The target, a GyrI-like domain-containing protein from Variovorax: MTPHLERLDSFYISGLTEQTCIAAERDPASARVEQLWLRFFEEDAYERPQRTPDPRLFGVYTRRGAAGPGSFEVTAGVAVHEGTPLVQVEGGEYLVFSGRGPMPALVHALWQEADAYFERHPELRRRFRSDFEAYSGPEQVALHIGVERAPVAV

The starting binder, a nanobody: QVQLVESGGGLVQPGGSLRLSCAASGFTDRPGVMAWFRQAPGKEREGVSWLYLWRGSTTYVDSVKDRFTISRHNANNTVYLQMNMLKPEDTAIYYCAAKVLRGGNTDGPSKYYWGQGTQVTVSS

The two are predicted to dock like this:
Amino acid sequence: MTPHLERLDSFYISGLTEQTCIAAERDPASARVEQLWLRFFEEDAYERPQRTPDPRLFGVYTRRGAAGPGSFEVTAGVAVHEGTPLVQVEGGEYLVFSGRGPMPALVHALWQEADAYFERHPELRRRFRSDFEAYSGPEQVALHIGVERAPVAV
Amino acid sequence: QVQLVESGGGLVQPGGSLRLSCAASGFTDRPGVMAWFRQAPGKEREGVSWLYLWRGSTTYVDSVKDRFTISRHNANNTVYLQMNMLKPEDTAIYYCAAKVLRGGNTDGPSKYYWGQGTQVTVSS
């Protein structure tokens, strides 16, 4: 599948946040992302003061507070005008991988596809500030990977 | 109109199995949570199993863990509850429930739509 390039303005997310790492996520006993989403739904965390009309749910991946390679912060949240805590998704260029299908297999497959795509395209440079999943429905997600402002390859 | 229709209830011997179905229709926004609740005679309605559709996560009350499995139809808003190793304590009316997750929710948190219920009786 060929991803498309999208330019976004910055926007803000509020919700529930966890610190984790790639190694922890490989072991179900220490994995935190799915537990974060479970808590998100159990607490009705999609109901936020100052939520925008955007009906999507967001999984935002940042390196804020990261302790080393493979460490990251994940926020399960919704778009807001303001909030506490507040996570900024910076404006800029994003490479978008989207699909339809059952979760969580779909979103896992999109991450694998994105990893493979960047392996095949070493000329593309990831920005490594915010990457995010935008869920439009129970079987629809778009993975947004931040890239440096690069010209389209000829 | 929102409609939840349960089926698959009945009489079964201890140790037996049943599969409940819930067909959901009439939602303007797709449900984000589908769940099963039950009410035994003389008791309050209790949650049994939840399917969080936007992430595919499932949870269960401890008393049914490893015996019951919630799942969904691939193409629509139908959910199932596979009930194995049934015990007399599982005797109850089983209700399908659904919750919509949308921006600017004015209906407040925790509002479920409910089905009419289907009787499950576990008896010798």

The site combines a helix bearing target Trp37, Leu38 and Phe41 with neighbouring strands and loops, mixing hydrophobic and acidic side chains. The nanobody's CDR2 loop lies against this helix and the target stretch from Glu133 to Pro138, while CDR3 reaches target Asp44, Tyr46 and Arg51. Numbering is sequential along each chain and follows no antibody scheme. All structures and outcomes here are a model's predictions, plausible but untested by experiment.

Q: Round 1 makes two CDR3 swaps, K99Y and S110G. How does the design fare?

A: It scores far below the start, which remains the working design. Binder Lys99 forms a salt bridge with target Asp44, whereas Ser110 has no steady partner. The variant cannot be placed reliably on the target. Losing the positive charge is a plausible cause, though the swaps are not separated.

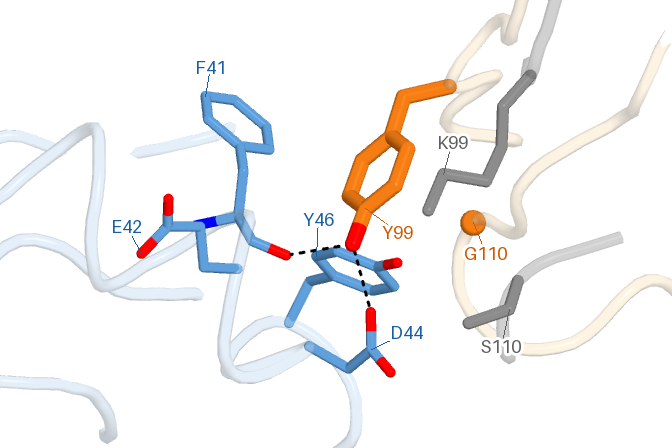
K99Y and S110G near target Phe41, Glu42, Asp44 and Tyr46, with old side chains gray, new ones orange and target residues blue. Here and below, any dashes link polar atoms that lie close in one sampled model; the description keeps to bonds found in a majority of the models.

Q: What does L101V, in CDR3, do in round 2?

A: Predicted affinity is about unchanged, and Leu101 stays. The leucine rests against target Phe41 and Tyr46, the valine against Tyr46 and Leu57. This hydrophobic patch seems to accept either aliphatic side chain.

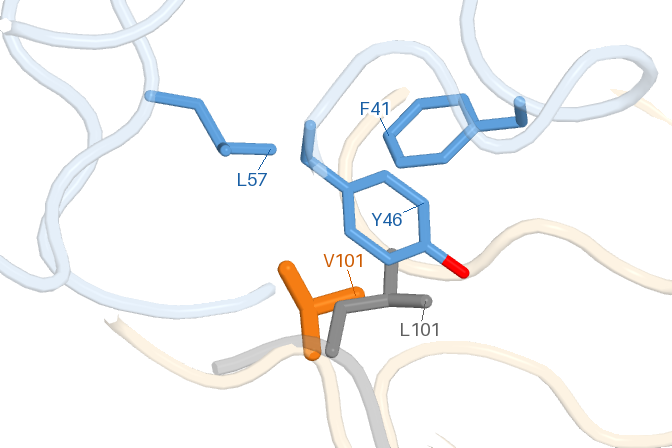
L101V beside target Phe41, Tyr46 and Leu57.

Q: Round 3 introduces an acid into CDR3 with N105D. What follows?

A: A predicted gain, so Asp105 joins the working design. Neither the asparagine nor the aspartate touches the target consistently, leaving the gain unexplained by contacts.

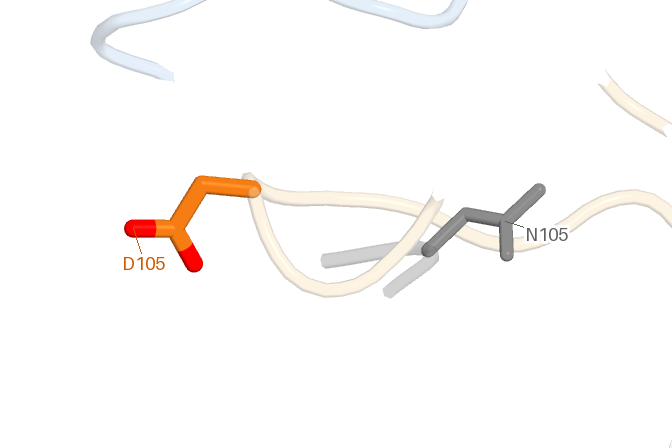
N105D, with the old binder laid onto the new pose.

Q: How do T59I in CDR2 and S110A in CDR3 perform in round 4?

A: They are expected to reduce affinity sharply and are dropped. Like the threonine, Ile59 lies against target Leu38, and it also reaches Glu42, but binder Tyr52 loses its own contact with Leu38. Binder Ser110 by now hydrogen-bonds to target Glu47, which alanine, lacking a hydroxyl, only grazes. Either disturbance could be responsible.

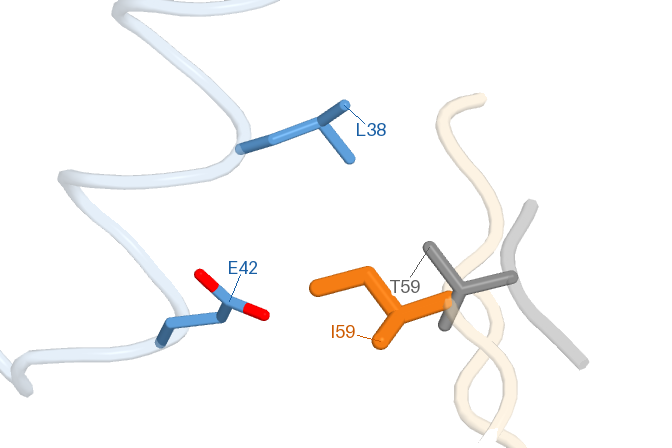
T59I beside target Leu38 and Glu42.

Q: Round 5 pairs P31L in CDR1 with T106S in CDR3. Where does it land?

A: It scores above the working design, and both swaps are kept. Binder position 31 only brushes target Pro138 before and after, and position 106 has no steady partner in either form. Binder Arg30 comes near target Arg51, normally an unfavorable meeting of like charges, so the contacts do not account for the result.

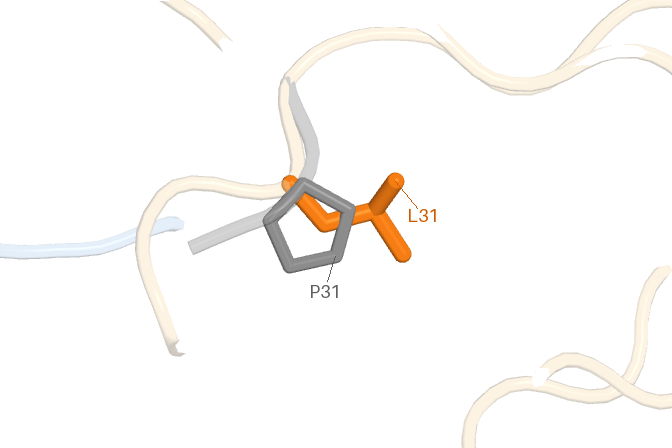
P31L in the binder's CDR1.

Q: Round 6 puts an aromatic residue in each CDR with D29Y, G56W and K99Y. What is the effect?

A: A large predicted loss, and nothing is kept. Beforehand, binder Asp29 skims target Ser136 to Pro138, Gly56 skims Met103 and Pro104, and Lys99 pairs with Asp44. Afterwards, the model finds no dependable arrangement. The salt bridge is again forfeited, although added bulk may also contribute.

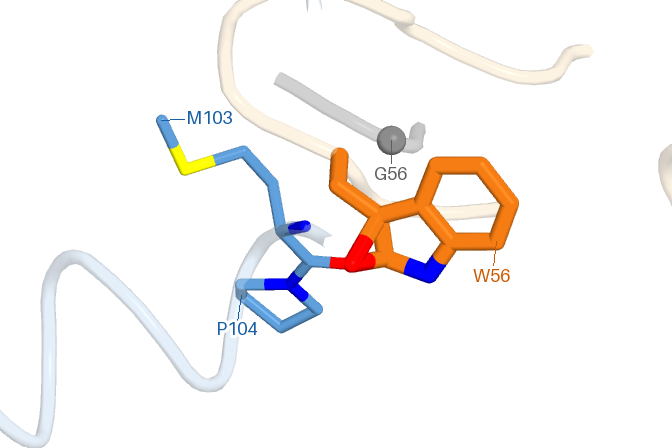
G56W next to target Met103 and Pro104.

Q: What comes of K99R, G103D and G104L, all in CDR3, in round 7?

A: The variant is less likely to bind, by the model, and is set aside. Arg99 preserves the bridge to target Asp44. Asp103 gives up glycine's faint contact with target Arg51, while Leu104 presses on Arg51 and Pro53, where glycine brushed Arg51 and Thr52. Binder Arg102 loses its backbone hydrogen bond to target Arg51, and binder Arg30 loses its packing and hydrogen bond with target Pro55. Replacing two flexible glycines may reshape the loop.

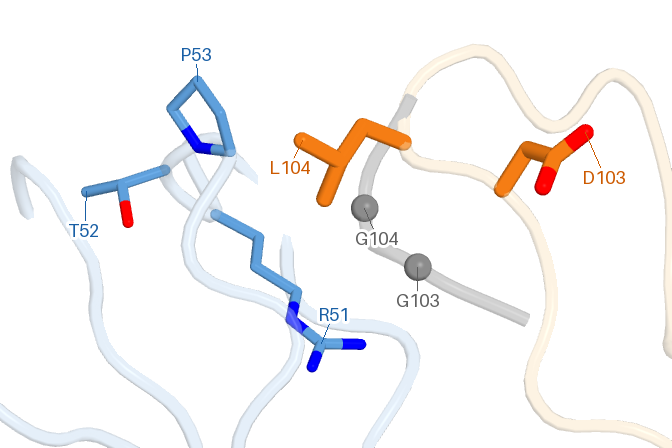
G104L and G103D near target Arg51, Thr52 and Pro53.

Q: Round 8 alters CDR2 with Y52W, R55K and S57R. How does it compare?

A: It scores far below the working design, which stands. Binder Arg55 ordinarily bridges target Glu34 and Glu133, lies against Trp37, Phe41 and Tyr135, and hydrogen-bonds to Tyr135. Binder Tyr52 covers target Leu38 and Phe41, and Ser57 touches Leu38 and hydrogen-bonds to Glu34. The variant has no trustworthy placement. Lysine keeps the charge but lacks arginine's flat, multiply bonding tip, and the other two swaps may crowd the helix.

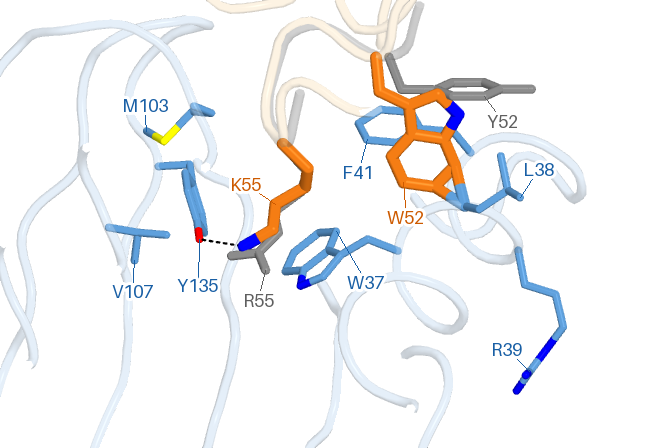
R55K and Y52W among target residues including Trp37, Leu38, Phe41 and Tyr135.

Q: Round 9 combines L31F in CDR1 with G104S and P109G in CDR3. What happens?

A: The trio is expected to reduce affinity and is not adopted. Binder positions 31 and 109 still only graze target Pro138 and Glu47, respectively, and Ser104 loses glycine's light touch on target Arg51 and Thr52. Binder Arg30 moves away from target Arg51 but also releases Pro55, which may be part of the cost.

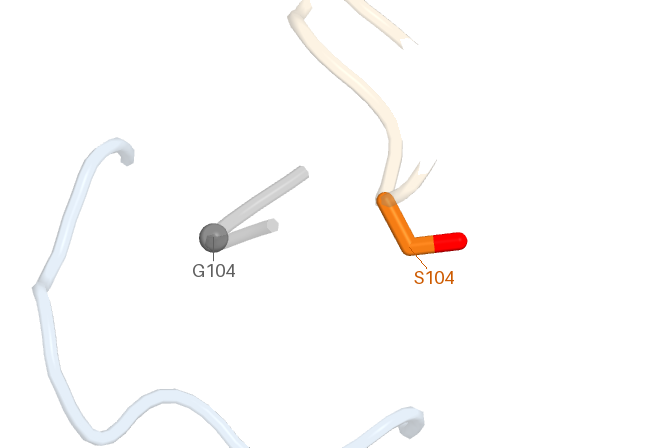
G104S, with the old binder superimposed on the new pose.

Q: What about G56I in CDR2 with G108R in CDR3, in round 10?

A: The predicted loss is large, so both glycines stay. Ile56 settles against target Met103, where glycine skimmed Met103 and Pro104, and position 108 has no steady partner either way. Binder Arg30 again leaves target Pro55 and Arg51. These shifts hardly explain so large a drop, and perhaps a loop needs glycine's backbone freedom.

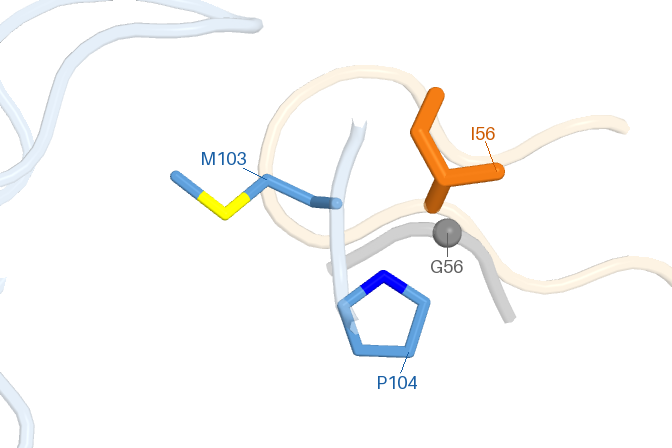
G56I beside target Met103 and Pro104.

Q: Round 11 tries Y52R in CDR2 and R102L in CDR3. What does the model say?

A: Binding becomes much less likely, by the model, and the working design is unchanged. Arg52 still meets target Leu38 and Phe41, but a charged group probably suits them less than an aromatic ring. Leu102 only brushes target Tyr46 and Arg51, without the backbone hydrogen bond to Arg51. Binder Leu101 gains contact with target Leu57, while binder Arg30 parts from Pro55 and Arg51. Neither swap can be blamed alone.

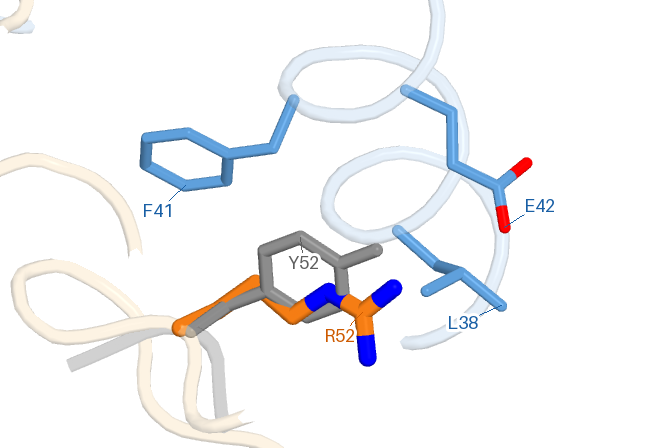
Y52R near target Leu38, Phe41 and Glu42.

Q: In round 12, K99N is the sole swap. How does this CDR3 change fare?

A: It scores far below the working design, so Lys99 is retained. Short, neutral asparagine cannot make lysine's salt bridge to target Asp44, and no reliable complex emerges. This isolates position 99 and suggests that its charge matters: both tyrosine variants also lack a reliable placement, whereas the arginine variant keeps the bridge.

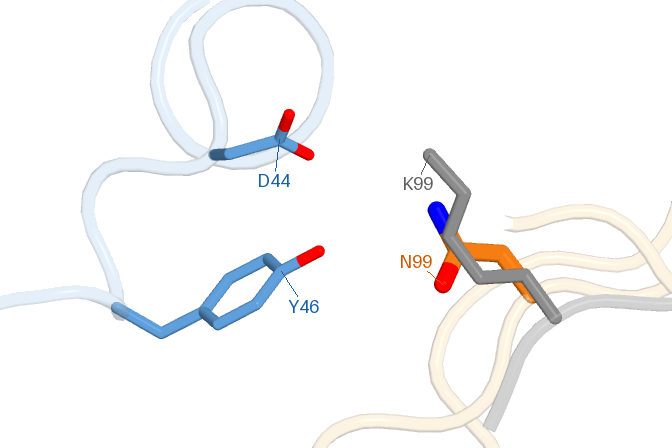
K99N near target Asp44 and Tyr46.

Q: Round 13 brings Y52R and R55S together in CDR2. What results?

A: The pair is expected to reduce affinity greatly and is discarded. Serine is too small to reproduce Arg55's bridges to target Glu34 and Glu133 or its packing among the aromatics, and Tyr52's ring is gone from target Leu38 and Phe41. The model cannot settle on a pose. Since Y52R still allowed one in round 11, losing Arg55 plausibly adds to the damage.

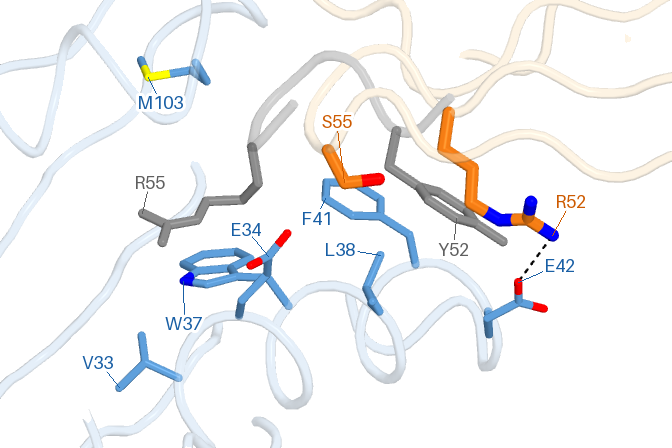
R55S and Y52R with target residues including Glu34, Trp37, Leu38 and Phe41.

Q: What does G103I do to CDR3 in round 14?

A: It scores about level with the working design and is not carried forward. Isoleucine lies against target Arg51 and Pro55, where glycine merely grazed Arg51, but binder Arg55 loses its bridge to target Glu133. The two effects may cancel.

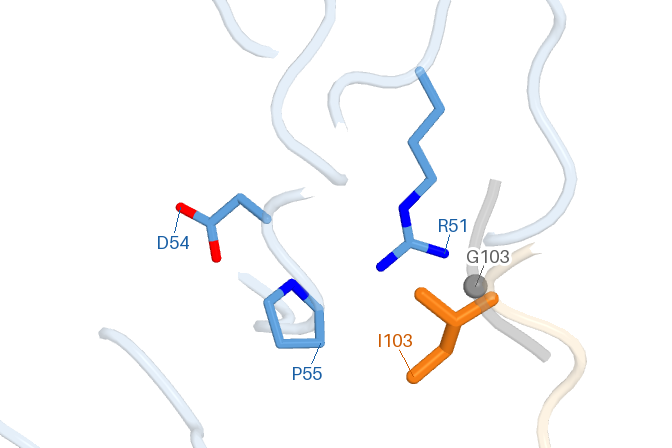
G103I beside target Arg51, Asp54 and Pro55.

Q: Round 15 joins G32L and V33T in CDR1 to G103D in CDR3. How does it turn out?

A: A large predicted gain brings all three into the working design. Leu32 reaches target Tyr46, where glycine had no steady contact. Position 33 still has no regular partner, and Asp103, like glycine, only grazes target Arg51. Elsewhere, binder Leu53 gains packing with target Pro138, Leu101 with Pro55, and Ser106 gains a hydrogen bond to Glu47. Binder Arg30 releases target Pro55, and Ser110 loses a backbone hydrogen bond to Glu47. Broader hydrophobic packing is a reasonable explanation, but no swap is tested alone.

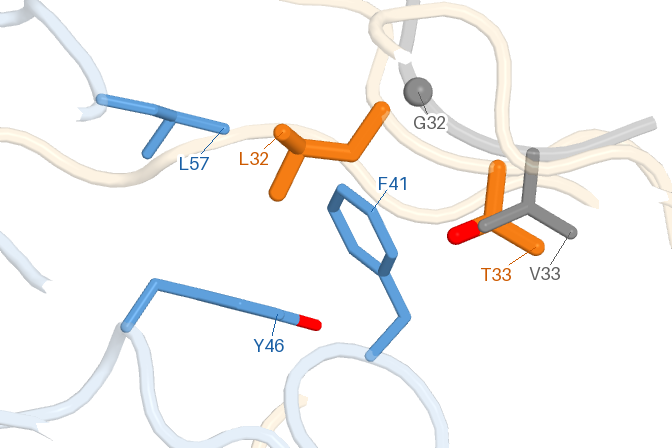
G32L and V33T near target Phe41, Tyr46 and Leu57.

The best design overall carries P31L, G32L, V33T, G103D, N105D and T106S. It scores far above the start, and its interface is predicted with confidence.

Its sequence: QVQLVESGGGLVQPGGSLRLSCAASGFTDRLLTMAWFRQAPGKEREGVSWLYLWRGSTTYVDSVKDRFTISRHNANNTVYLQMNMLKPEDTAIYYCAAKVLRDGDSDGPSKYYWGQGTQVTVSS

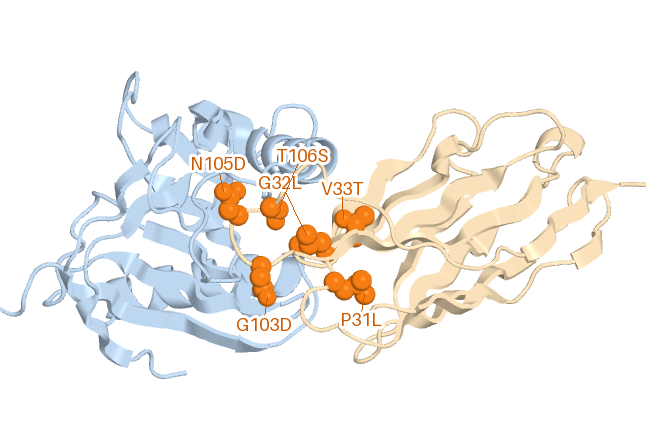
The final complex, with the target pale blue, the binder pale orange and side chains that differ from the start as orange spheres.

Against this target, the predictions favor hydrophobic packing flanked by positive charges that meet the target's acids. Binder Lys99, paired with target Asp44, has the most direct support. Binder Arg55 bridges Glu34 and Glu133, while framework Arg72 and CDR3 Arg102 pair with target Glu139 and Glu47, respectively.

For packing, the modelled interface uses aromatic binder residues, Tyr52 on target Leu38 and Phe41 and the never-varied Trp54 on Leu57 and Tyr135 to Pro138. Binder leucines 32 and 101 cover target Tyr46, with valine tolerated at 101, and Leu53 covers Pro138. Small polar serines at binder positions 106 and 110 hydrogen-bond to target Glu47.

The predictions argue against a neutral residue at binder position 99. Less firmly, because those swaps came in groups, they also disfavor replacing Tyr52, Arg55, Arg102 or Ser110, or adding bulk at Gly56 and Gly104.